The target was a ChrR-like cupin domain-containing protein from Pseudomonadota. Its binding site combined strands, which carried hydrophobic residues such as phenylalanine, methionine and leucine, with loops bearing histidines and aspartates. The binder was a nanobody, numbered here sequentially along its chain rather than by an antibody scheme. All structures and outcomes came from a prediction model, so real binding may differ.

Target sequence: MMTAIDRQHSGSHRIDTTLNDWQETGSPGFWMKPIFKDSQTGVSTALMKIDPGAYTPDHAHDQLEEIYVLDGDFYDAEHSYGPGHYCQRAIGAMHEAGSKGGCTMLLMYRR

Starting nanobody: QVQLQESGGGLVQPGGSLRLSCAASGDISDASSTGWYRQSPGKQRELVATIISSGIIYHVYSVKGRFTISRENAKNAWYLQMNSLKPEDTGVYYCHALYPFYVFSWGQGTQVTVSS

Predicted complex (target, then binder):
Amino acid sequence: MMTAIDRQHSGSHRIDTTLNDWQETGSPGFWMKPIFKDSQTGVSTALMKIDPGAYTPDHAHDQLEEIYVLDGDFYDAEHSYGPGHYCQRAIGAMHEAGSKGGCTMLLMYRR
Amino acid sequence: QVQLQESGGGLVQPGGSLRLSCAASGDISDASSTGWYRQSPGKQRELVATIISSGIIYHVYSVKGRFTISRENAKNAWYLQMNSLKPEDTGVYYCHALYPFYVFSWGQGTQVTVSS
């Protein structure tokens, strides 16, 4: 089981996420590996894996969401994103999300 | 995962009203959004209304002005007041809670039927 870095740690920290298993999110086809969480501010970072064909209907987040695609394809209603592409969603921005062929991404929530 | 249970569905005449309630088994203060979706036979589940933790509310156009969503974090509950109901509002209504990193919880659904 992978444990996320906590804000209270000092210095430099290293996690090798390749050594841990993907955790179920409870949403079919959406998996995560926690990297960092600040429980006081809600700022957090995780890797996310989306299985081929997985999809979630329109929703919104209460934090700034940042997505950087590492591998595969990721889409919403307006765009398709591949490796090296970045998506930022403002607080309250309605969006759907899915992947046709599967993908992995770095997912960050900011204040 | 919090577990969600809907209540308040039923049979009602056109023009009537219903109030749906969703009860969560745990704390919803950290839920990014809470909402209601509906599904008619043969169709995909669609958003009806959602309220994010900041209080911003979204409604699908067809229910704007007729439905009101509200959320009570202290009671781990949210509600959908449905007024001026129309036959096209018929369907199974699901409550939904979203947490960070695409963690979702769905209720089991409650039937709303609007007919004469």

At the start, the binder's CDR1 and CDR2 lay along the target loop around A60 and D62, while CDR3 reached the strands. Each trial mutated the template, meaning the best design so far.

Trial 1 changed S to T at position 32, T to V at 50, I to V at 52 and L to F at 98. Binder S32 had hydrogen-bonded to target D62, T50 had rested on M94, I52 had grazed the neighbouring loops, and L98 had lain against H59. The variant scored level with the template and was set aside. V52 settled against target A60, H61 and D62, but position 32 lost its hydrogen bond and V50 drew away from M94, so gains and losses may have cancelled.

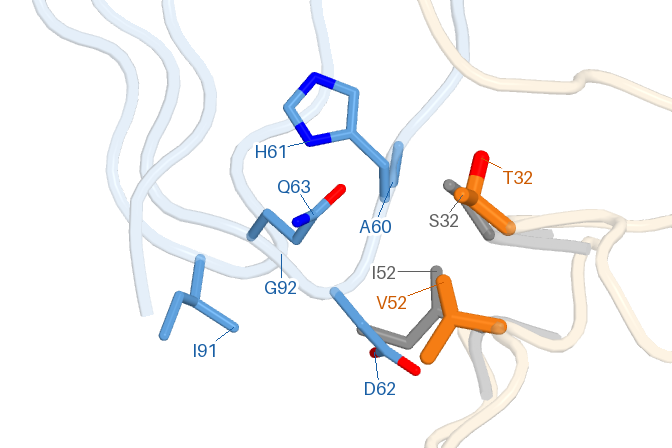
I to V at 52 and S to T at 32 near target A60, H61 and D62, with old side chains gray, new ones orange and target residues blue. The close-ups each come from a single predicted structure, whose polar contacts are dashed; the text counts only contacts that most of the models share.

In trial 2, Y became R at position 102 in CDR3. The tyrosine had sat among target F30, M48, T56, H59, H61 and A97. This scored below the template, and no reliable binding pose emerged. A charged side chain probably suited this largely hydrophobic pocket poorly.

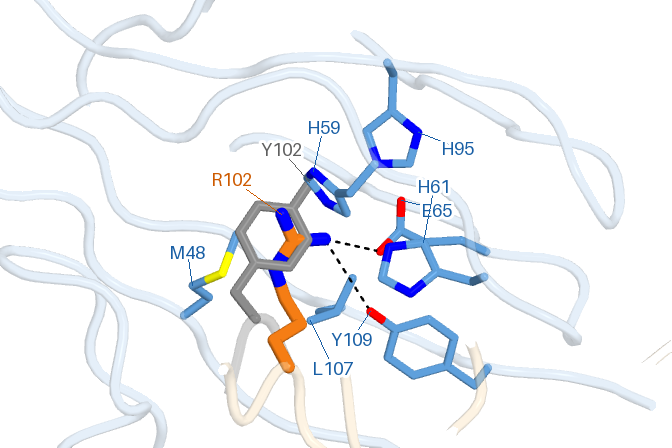
Y to R at 102, with target M48, H59, H61 and L107.

Trial 3 changed L to M at position 98, the CDR3 residue against target H59. It scored above the template and replaced it. Methionine kept the same partner, while binder Y102 gained contact with target M105, and binder F104 with target F30. The unbranched, flexible side chain may have let CDR3 settle more closely.

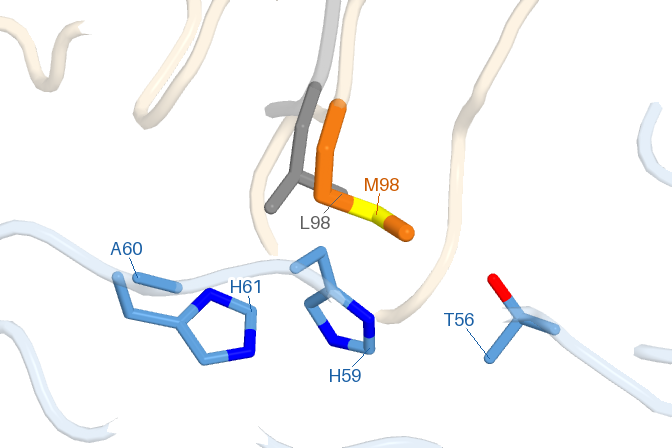
L to M at 98, with target H59 and H61.

Trial 4 combined I to S at 52, M to L at 98, V to L at 103 and F to Y at 104. In the template these had touched, respectively, target A60 and D62, H59, T25, and S27 and F30. The result fell far below the template. The nanobody bound in a different pose, with Y104 hydrogen-bonding to target T56 and the P57 backbone while positions 52 and 98 made little contact. No single mutation could be blamed.

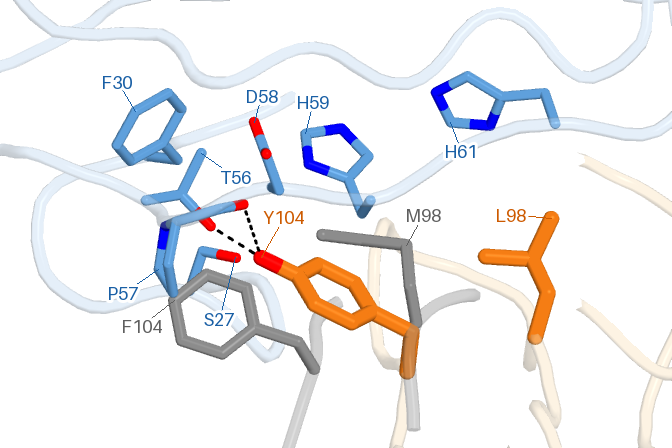
F to Y at 104 and M to L at 98, with target S27, F30, T56 and H59.

Trial 5 changed P to Q at position 100, where the proline had leaned on target Y109. It scored below the template. Glutamine added hydrogen bonds to target S44, Q63 and the G42 backbone, but binder F104 lost its backbone bond to target S27. Removing the rigid proline may have loosened CDR3 in this setting.

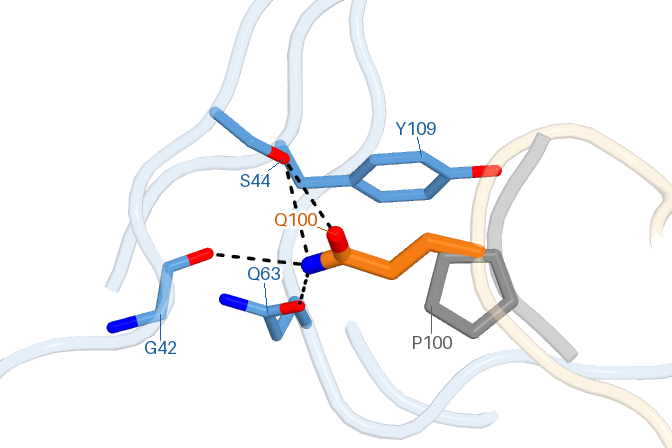
P to Q at 100, with target G42, S44, Q63 and Y109.

In trial 6, S became G at position 32 in CDR1, where the serine now lay against target H61. This variant came in below the template. Glycine hardly reached the target, and binder I52 lost its contacts with target A60 and D62. A side chain at 32 probably helped seat both binder loops.

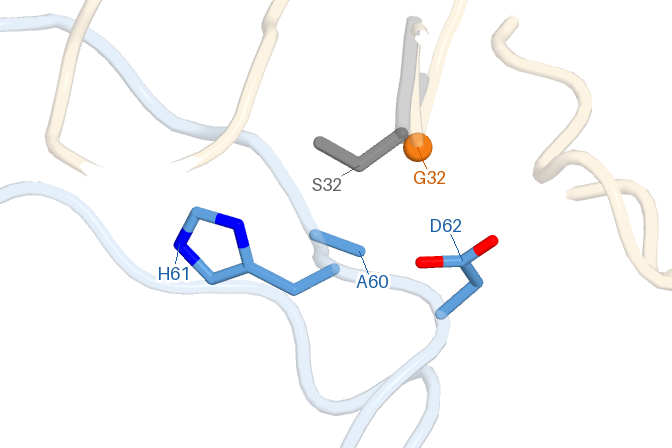
S to G at 32, with target A60, H61 and D62.

Trial 7 changed S to K at 32, S to H at 54, Y to L at 58 and F to Q at 101. Binder S32 had touched target H61, S54 had brushed D62, and Y58 had covered M94. F101 had nestled among target M32, S44, T45, A46, M48, L107 and Y109. The design scored far below the template and could not be placed with confidence. Swapping that well-packed ring for a polar amide was a plausible cause, though the other mutations may have contributed.

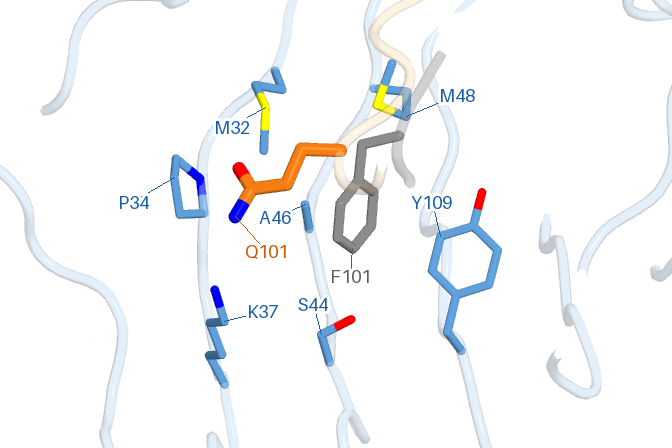
F to Q at 101, laid onto the earlier design's pose, with target M32, A46, M48 and Y109.

Trial 8 changed F to R at position 104, whose ring had lain on target S27 and F30. It finished far below the template. Arginine hydrogen-bonded to target S27, T56, H59 and the P57 backbone, yet the F30 contact vanished. Binder F101 also lost target M48, and binder Y102 lost target A97. The polar bonds apparently could not repay the lost hydrophobic packing.

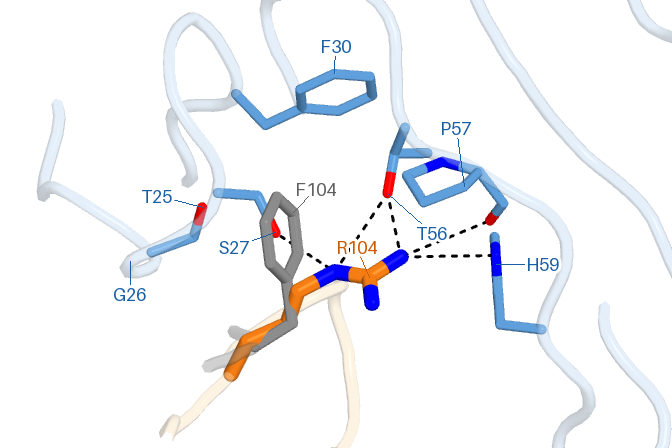
F to R at 104, with target S27, F30, T56 and H59.

In trial 9, S became Q at position 53 in CDR2, replacing a hydrogen-bond partner of target D62. It scored about even with the template, which stayed. Q53 merely rested against D62, and binder S54 took over the hydrogen bonding, which probably compensated.

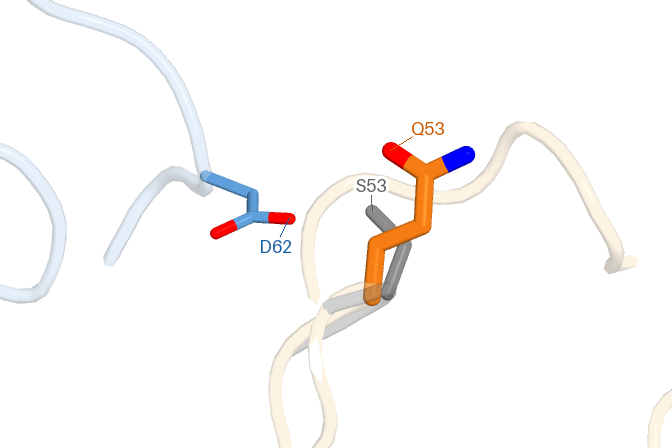
S to Q at 53, with target D62.

Trial 10 brought together S to Q at 32, S to A at 53, P to Q at 100 and Y to F at 102. The old residues had touched, in order, target H61, D62, Y109 and the pocket around F30 and M48. The combination scored above the template and was carried forward whole. Q32 hydrogen-bonded to target Q63 and the D62 backbone, binder S54 again bonded to D62, and F102 reached target F74. Q100 made the same bonds as in trial 5, this time with no loss of binder F104's bond to target S27. Its effect may have depended on the accompanying mutations, but this trial could not divide the credit.

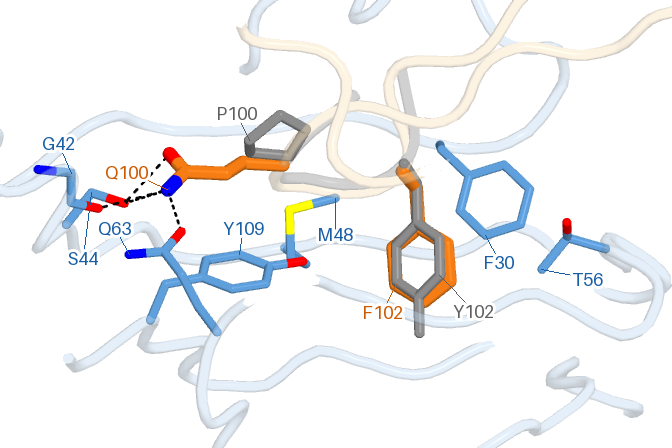
Y to F at 102 and P to Q at 100, with target F30, S44, M48, Q63 and Y109.

Trial 11 changed F back to Y at position 102, where the ring had contacted target F30, M48, T56, F74, A97, M105 and L107. The reversal scored below the template. Tyrosine touched H59 but lost F74 and M105. Only a hydroxyl group differed, which suggested that the pocket preferred a wholly nonpolar ring.

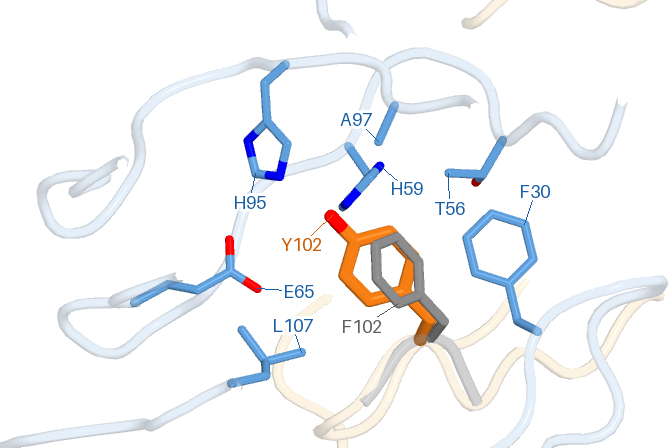
F to Y at 102, with target F30, T56, H59, A97 and L107.

Trial 12 changed S to W at position 33 in CDR1, where serine had hydrogen-bonded to the backbone of target A60. The design dropped far below the template. Tryptophan spread over target H59, A60 and M94, but the hydrogen bond was gone and binder T50 no longer met M94. The large ring probably crowded a closely fitted spot.

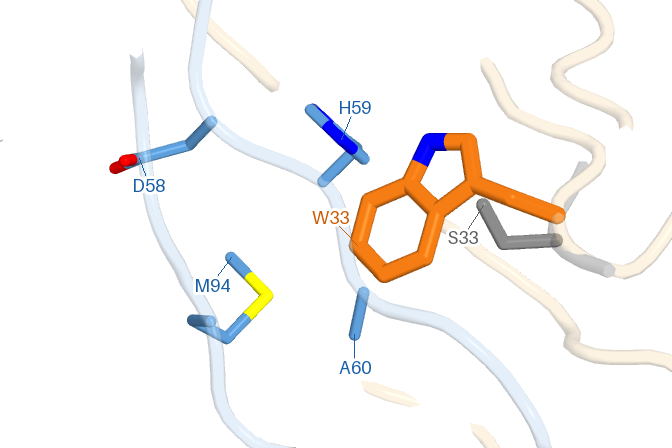
S to W at 33, with target H59, A60 and M94.

Trial 13 changed A to N at 53, M to Q at 98, F to W at 101 and F to I at 102. Binder A53 had touched target D62, M98 had touched H59 and H61, and the phenylalanines had filled their pockets on the strands. It scored far below the template. Although Q98 hydrogen-bonded to target H61, W101 kept only target M32, S44 and A46, and I102 only F30 and M48. Poorer filling of both pockets was a likely explanation, though neither mutation was isolated.

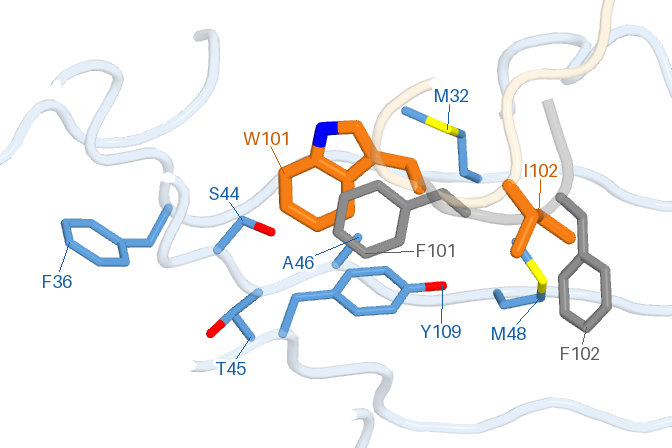
F to W at 101 and F to I at 102, with target M32, S44, A46, M48 and Y109.

In trial 14, F became L at position 101, replacing the ring that lay between target M32, A46, L107 and Y109. This mutation alone put the design far below the template. Leucine shifted toward target P34 and K37, losing T45, A46, M48, L107 and the backbone bond to Y109. Being hydrophobic was apparently not enough without phenylalanine's size and flat shape.

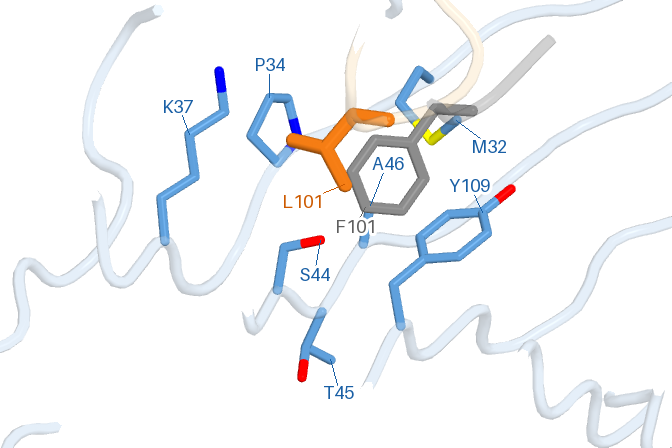
F to L at 101, with target M32, P34, K37, A46 and Y109.

Trial 15 changed V to R at position 103, which had rested on target T25. The variant scored above the template and took its place. Arginine still touched only T25, while binder Q32 gained a hydrogen bond to target H61 and binder F102 lost target M105. These small shifts did not clearly explain the gain.

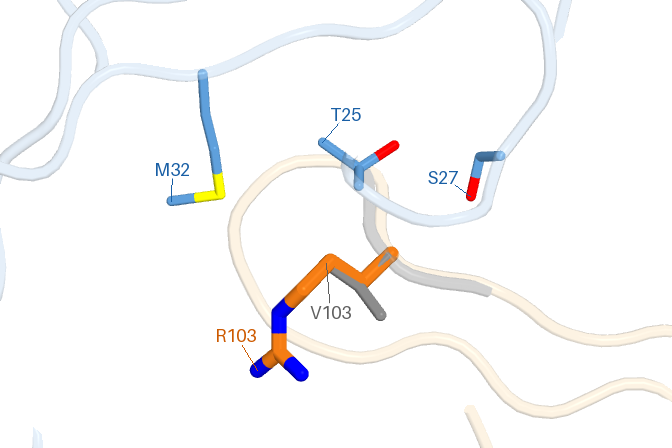
V to R at 103, with target T25, S27 and M32.

Trial 16 combined S to K at 33, I to V at 52, S to T at 54 and F to L at 101. Binder S33 had bonded to target A60, I52 had lain on A60 and D62, S54 had bonded to D62, and F101 had occupied its pocket beside Y109. The result was far below the template, with no dependable pose. Leucine at 101 had already been costly alone, and lysine at 33 may have added crowding.

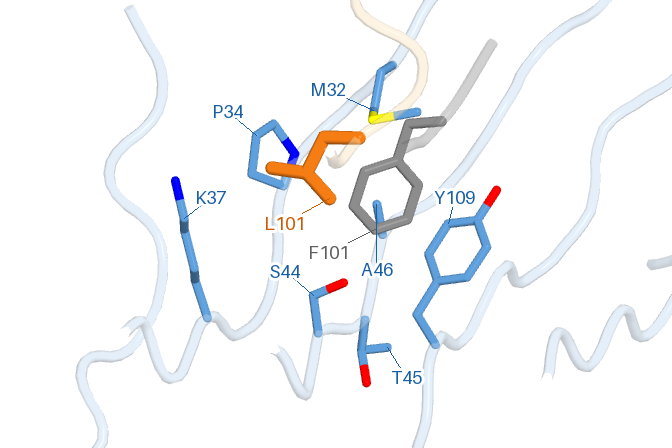
F to L at 101, with target M32, A46 and Y109.

The best design was therefore that of trial 15, with Q32, A53, M98, Q100, F102 and R103 as its changes from the start. It scored far above the starting nanobody, and its interface was predicted with confidence.

Final nanobody: QVQLQESGGGLVQPGGSLRLSCAASGDISDAQSTGWYRQSPGKQRELVATIIASGIIYHVYSVKGRFTISRENAKNAWYLQMNSLKPEDTGVYYCHAMYQFFRFSWGQGTQVTVSS

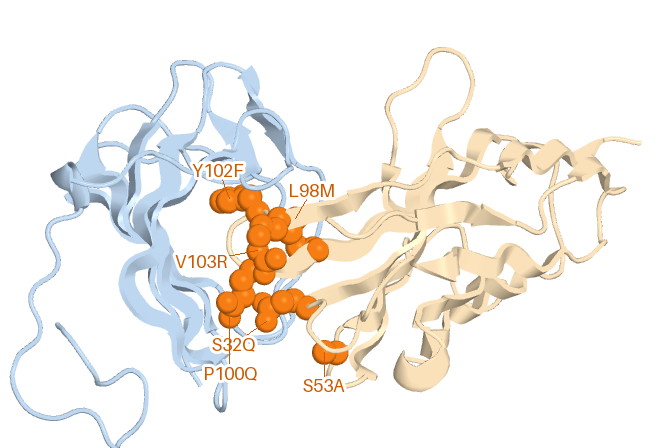
The final complex, with the target pale blue, the binder pale orange and the side chains that differ from the start as orange spheres.

Against this target, the predictions favored an interface built on three CDR3 phenylalanines: F101 beside target M32, A46 and Y109, F102 among target F30, M48 and F74, and F104 on target S27 and F30. Along the target loop from H59 to Q63, they favored a flexible methionine at binder position 98, a small serine at 33 and a hydrogen-bond donor for target D62, which either 53 or 54 could supply. Glutamines at 32 and 100 were favored only as part of a combination, and arginine was welcome at 103. The changes to avoid were arginine at 102 or 104, leucine at 101, bulk at 33, glycine at 32, and extra hydrogen bonds gained at the expense of aromatic packing.